Client: The target is ribosome-binding factor A from Bartonella bacilliformis: MKHADLSQRQLRVGEQVRHALAHMLQRGILLDDALKDVVFSVSEVRMSPDLKIATCFVSFLNTVDDISRATLIKVLNKHSRFIRGEISSSLRQMKYMPELRFRLDNSFDNFSKIDALLRLPEVARDLHHHKPED

The starting antibody Fv, numbered sequentially along each chain, is: VH: EVQLVQSGAEVKKPGSSVKVSCKASGGSFRSSAISWVRQAPGQGLEWMGAIFLKYRAENYAQKFQGRVTITADESTSTAYMELSSLRSEDTAVYYCARKVGQLSGLAYWGQGTLVTVSS VL: NFMLTQPHSVSESPGKTVTISCTRSSGSIGSSYVQWYQQRPGSAPTTVIYEDSKRPSGVPDRFSGSIDSSSNSASLTISGLKTEDEADYYCQSVDLAQAAMIFGGGTKLTVL

Predicted complex (target, then binder):
Amino acid sequence: MKHADLSQRQLRVGEQVRHALAHMLQRGILLDDALKDVVFSVSEVRMSPDLKIATCFVSFLNTVDDISRATLIKVLNKHSRFIRGEISSSLRQMKYMPELRFRLDNSFDNFSKIDALLRLPEVARDLHHHKPED
Amino acid sequence: EVQLVQSGAEVKKPGSSVKVSCKASGGSFRSSAISWVRQAPGQGLEWMGAIFLKYRAENYAQKFQGRVTITADESTSTAYMELSSLRSEDTAVYYCARKVGQLSGLAYWGQGTLVTVSS
Amino acid sequence: NFMLTQPHSVSESPGKTVTISCTRSSGSIGSSYVQWYQQRPGSAPTTVIYEDSKRPSGVPDRFSGSIDSSSNSASLTISGLKTEDEADYYCQSVDLAQAAMIFGGGTKLTVL
């Protein structure tokens, strides 16, 4: 198999995993009490060349500070095996069910994307007041 | 008026443990994170770890992993930091500091607790 | 973990301007926010800049923060120096991979 063919398969499998994760989240499955009021999505899934590892990039829409977003990724990774089980039926065509690894979508390096998100009504209201509050 | 009030100074022997308390008043304790930051005499600030009550999660700096435990009691609005297997190099002022809401950084700091480790 | 490197000390005369640098050793300075804290002798730190360039209420506008991607650094600039600005200054950022706060080594500002 040529290198270009592997790259195309990685892209297709990554999109299949991303879609399965999006479907799971639409079902409203509560992964952890910590995530109850957290709005997030999986923006991209990148597959390893052997298709055994799926790196899932996460965007948090209503949690904007750095340390909180990093902490929530650790919570997601704590549940990676459970999440893998929940999406397995959607991915039966794969030779091996991939290991899931969650990472932050590094939105600070994507300045134009951040600007677009800040202009959304829901996000703009959440970021309007930067006061020290509990 | 948000305040963080810490327990008093302690003198400890090497090999023992210390538990410092940090009582928060004002604002919602549940929605904040409490970090612990230490400062050895004449030295800079060193982050030890934090507890995030909202997420029921703790993060520790690699240097302190295995020696530090951070806990909280929501009923008393008090966070605790316990450092075990104390060494003379652990002599420092220990601060608790509060991250509030979605603001980056540590908005409110306790007064500091001097822990002296000597034989 | 990355390191944040600051000069050990800086000095300048009242009324002048000083800039304190904070250089990140690996990864991009722009990947997470930078805070700046002021610490006077015997006191706990206080925030003078958060989220790269924002000032908390009560911090005068002669304090400013900036990011320079080309040198992979953040800067705190204090114009119109006053004797009460004499303090230690720390930058702070977050290591996103480790979920850890990182402090710079600190800079002692002397106002002569």
């Amino acid at each position: 198999m040529k290198h270009a063919d592997l790259s195309q398969r990685q892209l297709r499998v990554g999109e299949q995993v991303r879609h399965a994760l999006a479907h799971m989240l639409q079902r409203g499955i509560l992964l952890d009490d910590a995530l109850k009021d957290v709005v997030f999505s999986v923006s991209e899934v990148r597959m390893s060349p052997d298709l055994k590892i799926a790196t899932c990039f996460v965007s948090f829409l209503n949690t904007v500070d750095d340390i909180s977003r990093a902490t929530l990724i650790k919570v997601l990774n704590k549940h990676s095996r459970f999440i893998r089980g929940e999406i397995s039926s959607s991915l039966r065509q794969m030779k091996y069910m991939p290991e899931l690894r969650f990472r932050l979508d590094n939105s600070f390096d994507n300045f134009s994307k951040i600007d677009a998100l800040l202009r959304l009504p829901e996000v703009a209201r959440d970021l309007h007041h930067h006061k020290p509050e509990d | 008026e948000v305040q963080l009030v810490q327990s008093g100074a302690e003198v400890k022997k090497p090999g023992s443990s210390v538990k410092v308390s940090c009582k928060a008043s004002g604002g919602s304790f549940r929605s904040s994170a409490i970090s612990w930051v230490r400062q050895a005499p004449g030295q800079g600030l060193e982050w030890m770890g934090a507890i995030f009550l909202k997420y029921r999660a703790e993060n520790y700096a690699q240097k302190f992993q295995g020696r530090v435990t951070i806990t909280a009691d929501e009923s008393t609005s008090t966070a605790y930091m316990e450092l075990s297997s104390l060494r003379s190099e652990d002599t420092a002022v220990y601060y608790c500091a509060r991250k509030v809401g979605q603001l980056s950084g540590l908005a409110y700091w306790g007064q500091g607790t001097l822990v002296t480790v000597s034989s | 973990n990355f390191m944040l490197t600051q000069p050990h000390s800086v000095s300048e005369s009242p009324g002048k301007t000083v800039t304190i640098s904070c250089t990140r050793s690996s990864g991009s300075i722009g990947s997470s926010y930078v805070q700046w804290y002021q610490q006077r002798p015997g006191s706990a730190p206080t925030t003078v800049i958060y989220e790269d360039s924002k000032r908390p209420s009560g911090v005068p506008d002669r304090f400013s923060g900036s990011i320079d991607s080309s040198s992979n650094s953040a800067s705190l600039t204090i114009s119109g120096l006053k004797t009460e600005d004499e303090a230690d200054y720390y930058c702070q950022s977050v290591d996103l991979a480790q979920a850890a706060m990182i402090f710079g080594g600190g800079t002692k500002l002397t106002v002569l």

Consultant: All structures and binding effects here are predicted, and none is an experimental result.

Client: What does H:R56G/H:Q102G/H:L103V do in the heavy chain?

Consultant: Computed binding goes down. H:R56 loses its salt bridges to target D32 and D33, and H:Q102 its hydrogen bonds to the target backbone at N62 and V64. Either loss could matter; position H:103 stays peripheral.

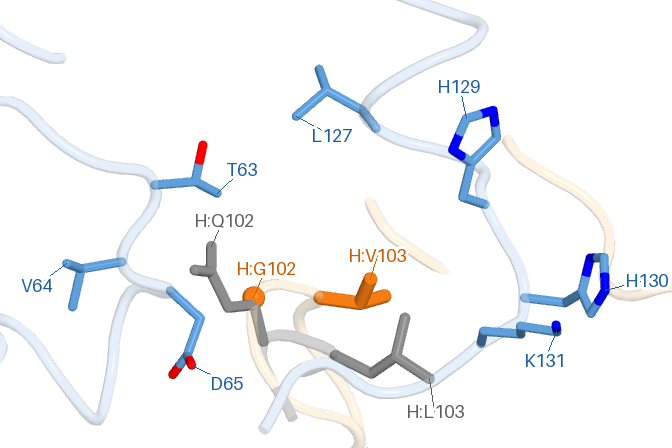
H:Q102G/H:L103V, old side chains gray and new orange, with target residues including V64 and D65 in blue. Throughout, dashed lines are the polar contacts of just the one model drawn; the text follows the consensus of the predictions, so the two can differ.

Client: And H:N59H/H:L103S/L:S32H, involving the light chain too?

Consultant: It is expected to reduce affinity sharply. In the parent sequence, H:N59 hydrogen-bonds to target T71 and K74, and L:S32 rests against target D66. Bulkier histidines may not fit, but the mutant has no reliable pose to inspect.

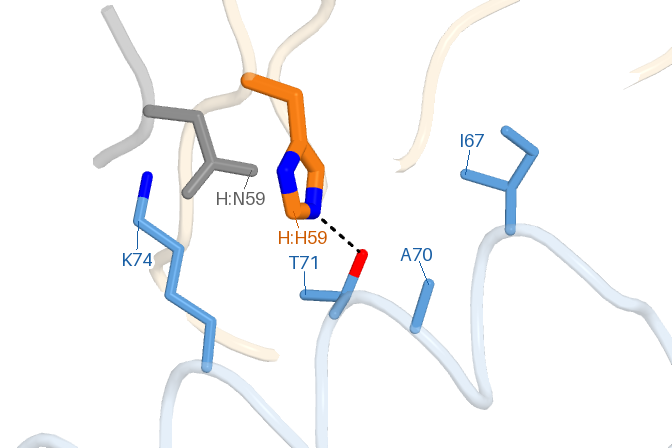
H:N59H with target T71 and K74.

Client: What about H:F52L/H:A57N/L:K54S?

Consultant: It is predicted to be harmless, without benefit. H:L52 keeps phenylalanine's contacts with target I67 and T71, suggesting that an aliphatic side chain can serve. H:N57 adds a hydrogen bond to target K78, and L:K54 had little contact to lose.

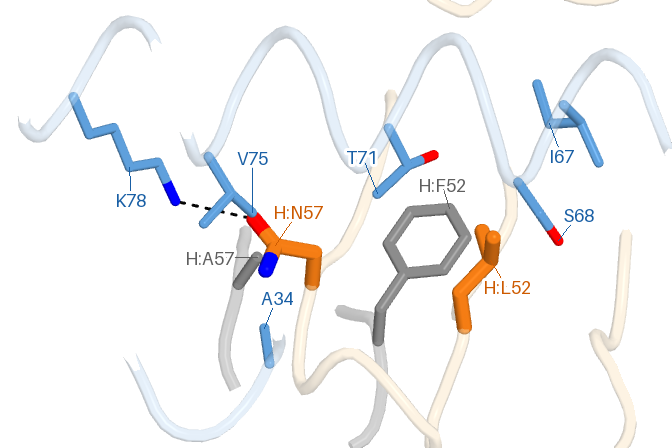
H:F52L/H:A57N with target I67, T71 and K78.

Client: How does H:F29K/H:N59H/L:A99N fare?

Consultant: Computed binding drops steeply, leaving no trustworthy pose. Originally, L:A99 meets target A70, while H:F29 has no stable contact. Both mutants containing H:N59H fare badly, which implicates the asparagine's hydrogen bonds without isolating them.

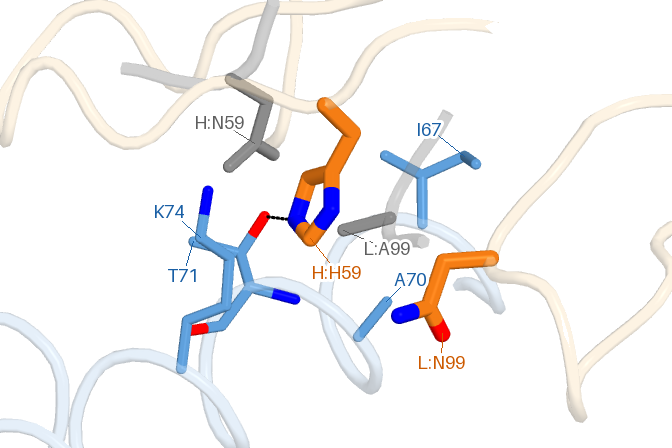
H:N59H/L:A99N with target A70, T71 and K74.

Client: And H:F52Y/H:Y55T/L:Y33M?

Consultant: This is predicted to be very harmful. It alters three aromatic contacts: H:F52 with target I67 and T71, H:Y55 with target A34, S68 and L72, and L:Y33 with target D66. The resulting pose is too uncertain to assign blame.

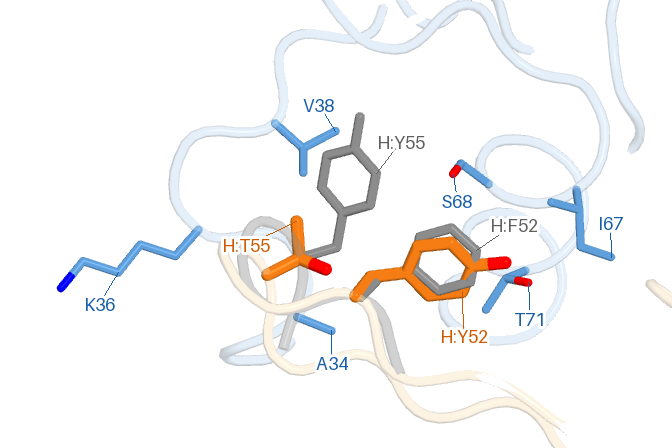
H:F52Y/H:Y55T with target A34, I67 and T71, the old binder overlaid on the new pose.

Client: What happens with H:R56G/H:Q102G/L:S32A?

Consultant: Expected affinity falls. L:A32 still touches target D66, and H:G102 trades glutamine's hydrogen bonds for a backbone bond to target D65. The H:R56 salt bridges vanish again, a plausible cause.

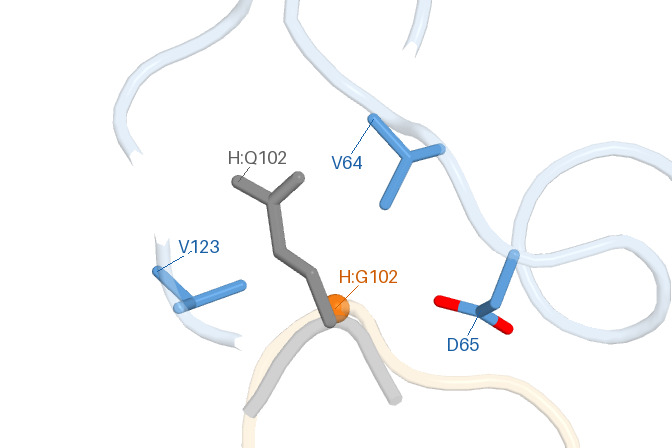
H:Q102G with target V64 and D65, the old binder overlaid on the new pose.

Client: And H:Q102N/L:S31T?

Consultant: Computed binding holds steady. The shorter H:N102 loses the bonds to target N62 and V64, while L:T31 only grazes the target. Those bonds may be dispensable, or offset by new contacts as the pose shifts.

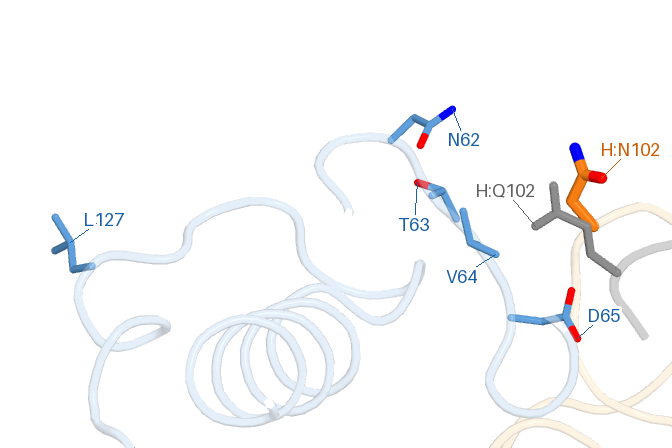
H:Q102N with target N62, V64 and D65.

Client: What of H:Y55M/H:L103Y/L:L96Y?

Consultant: It is predicted to be neutral. H:M55 preserves tyrosine's packing, H:Y103 hydrogen-bonds to target R119, and L:Y96 to target D66. Losses elsewhere, including the salt bridge from H:K99 to target D65, may cancel these gains.

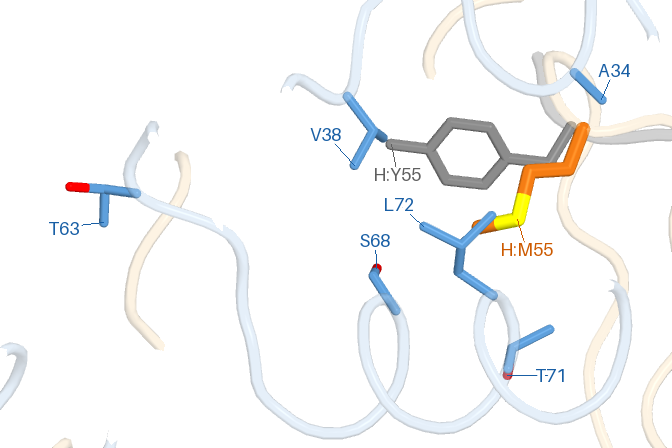
H:Y55M with target A34, S68, T71 and L72.

Client: How about H:Q102G/H:S104N?

Consultant: Computed binding goes up slightly, and this becomes the parent sequence. Where serine only brushed target D65 and D66, H:N104 packs against both and hydrogen-bonds to the D66 backbone. The longer amide's reach probably outweighs the bonds lost at H:102.

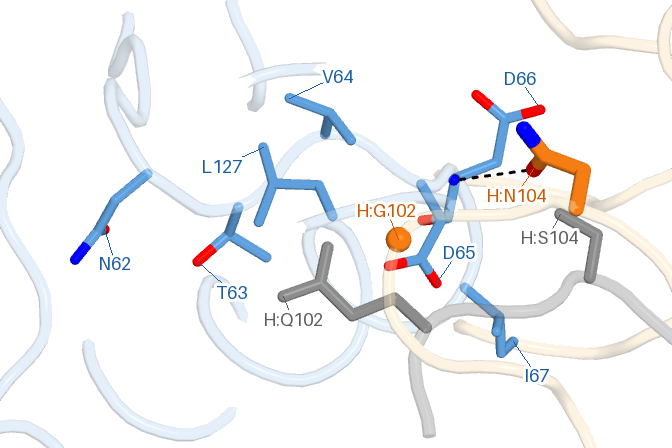
H:Q102G/H:S104N with target V64, D65 and D66.

Client: And H:S31K/H:V100A/L:S31K?

Consultant: It is predicted to be slightly helpful and is carried forward. Neither heavy-chain position engages the target before or after, and L:31 stays marginal near target N106. The contacts do not explain the gain.

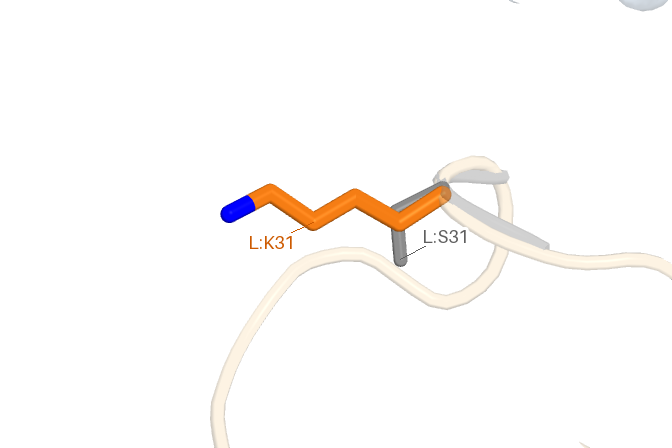
L:S31K, the old binder overlaid on the new pose, with no target residue close enough to draw.

Client: What does H:A57L/H:G101E/H:L103V do?

Consultant: It is expected to enhance affinity, and all three edits join the parent sequence. Alanine scarcely reached target T71 and V75; H:L57 lies against both and against target A34. Covering this largely nonpolar helical patch is the likeliest explanation, since H:E101 and H:V103 make little or no contact.

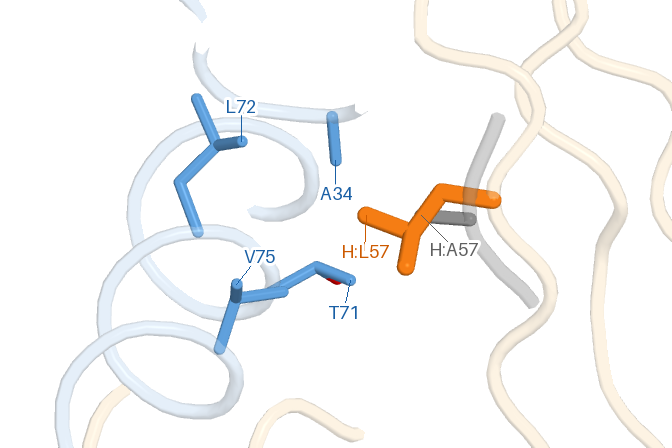
H:A57L with target A34, T71 and V75, the old binder overlaid on the new pose.

Client: And H:E101Q/H:V103K/L:K31S?

Consultant: Computed binding is essentially unchanged. These previously peripheral positions now engage: H:Q101 meets target D134, H:K103 hydrogen-bonds to target H130, and the L:S31 backbone to target N106. The first two involve the target's tail, which may be too mobile to offer much.

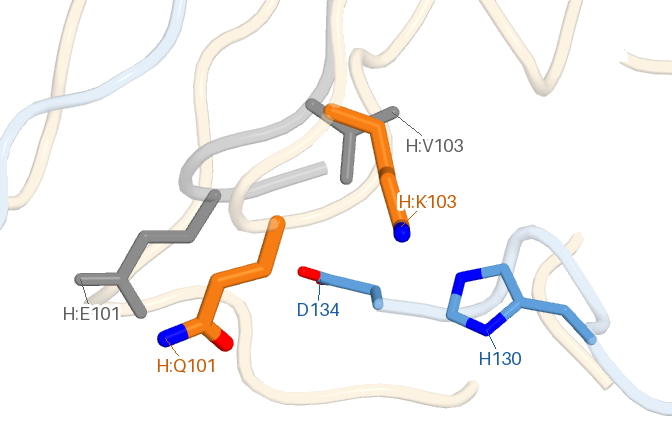
H:E101Q/H:V103K with target H130 and D134, the old binder overlaid on the new pose.

Client: What about H:A100F/H:N104H/L:A100I?

Consultant: The mutant is predicted to be harmful. H:H104 retains asparagine's contacts, and the other two side chains hardly reach the target. Added bulk may explain the shifted pose, where H:F52 and H:N59 lose some packing, but the cause is unclear.

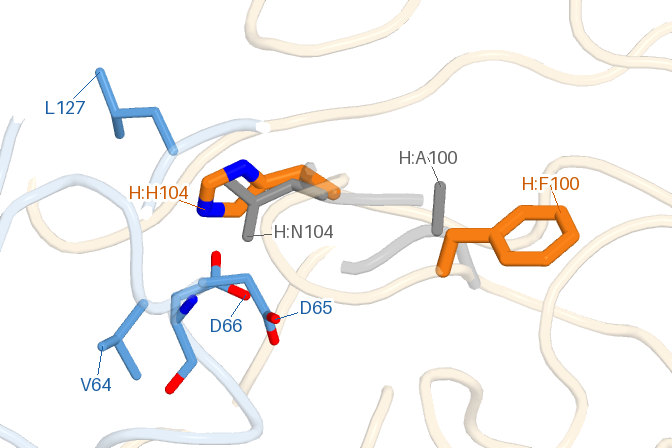
H:A100F/H:N104H with target D65 and D66.

Client: And H:V103I/H:N104S?

Consultant: Computed binding goes down. H:S104 hydrogen-bonds to target D66 but lacks asparagine's packing against target D65 and D66, while H:I103 gains contacts with target A124 and H128. This supports a role for H:N104, though the edits are not separated.

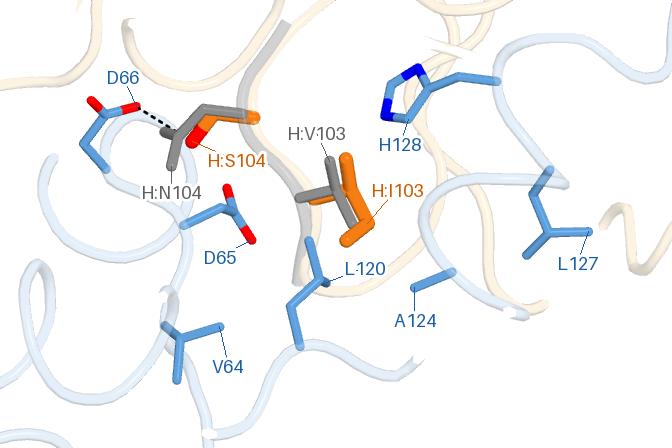
H:V103I/H:N104S with target D65, D66, A124 and H128.

Client: How does L:K31S/L:Y33S compare?

Consultant: Expected affinity stays level. L:S33 loses tyrosine's contact with target K113, but keeps the backbone hydrogen bond to target D66 and adds another, so the ring seems replaceable. L:31 remains marginal.

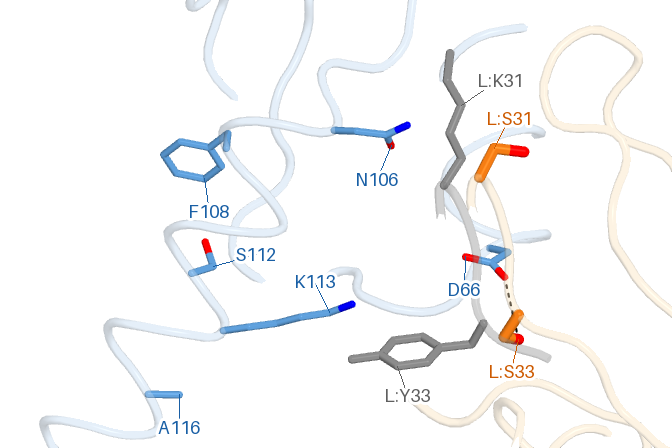
L:K31S/L:Y33S with target D66, N106 and K113.

Client: And H:K99S/L:G30I/L:A97D?

Consultant: Together they are predicted to be harmless, but no better. H:S99 gives up lysine's salt bridge to target D65 and its packing with target I67. Compensation may come from L:D97 pairing with target R103 and L:I30 lying against target F111.

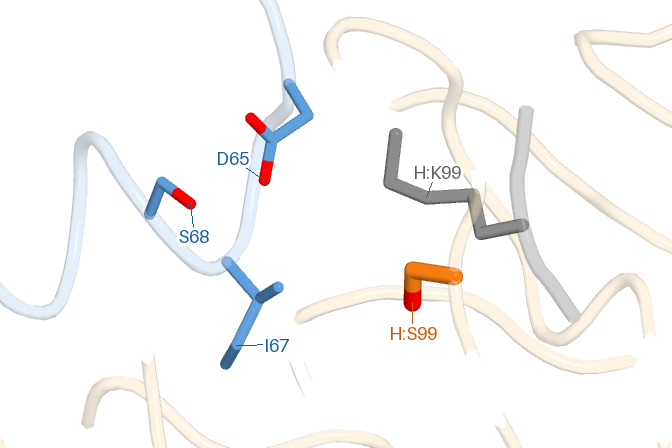
H:K99S with target D65, I67 and S68.

Client: Which design ranks highest overall?

Consultant: The one carrying H:S31K/H:A57L/H:V100A/H:G101E/H:Q102G/H:L103V/H:S104N/L:S31K. Its computed binding is far better than the start's, and its interface is confidently modelled: VH: EVQLVQSGAEVKKPGSSVKVSCKASGGSFRKSAISWVRQAPGQGLEWMGAIFLKYRLENYAQKFQGRVTITADESTSTAYMELSSLRSEDTAVYYCARKAEGVNGLAYWGQGTLVTVSS VL: NFMLTQPHSVSESPGKTVTISCTRSSGSIGKSYVQWYQQRPGSAPTTVIYEDSKRPSGVPDRFSGSIDSSSNSASLTISGLKTEDEADYYCQSVDLAQAAMIFGGGTKLTVL

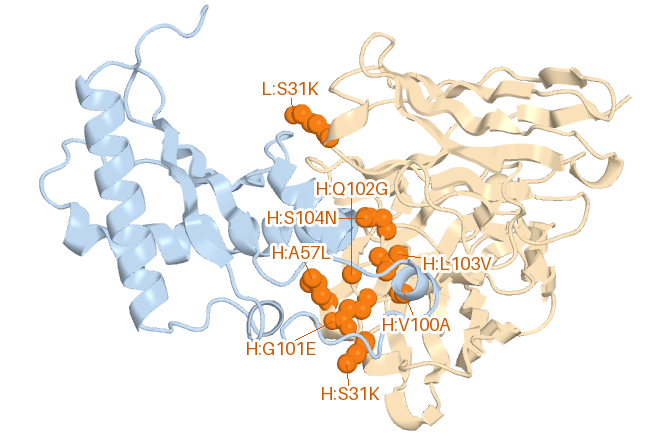
The whole final complex, target pale blue and binder pale orange, with side chains that differ from the start as orange spheres.

Client: What does this target want from a binder?

Consultant: The predictions favor hydrophobic cover for its helices: H:F52, L:V94 and L:M101 around target I67, H:Y55 on target A34 and L72, and H:L57 on target A34, T71 and V75. Leucine at H:52 and methionine at H:55 appear tolerated.

They also favor well-placed polar groups: asparagine at H:59 for target T71 and K74, asparagine at H:104 for target D65 and D66, and the L:33 backbone for target D66. Salt bridges join H:K99 to target D65 and L:D52 to target K113, though the former seems tradable.

They argue against histidine at H:59, the combination H:F52Y/H:Y55T/L:Y33M, serine at H:104, and glycines at both H:56 and H:102, although each warning rests on grouped edits. Extra contacts with the target's tail bring no consistent predicted gain.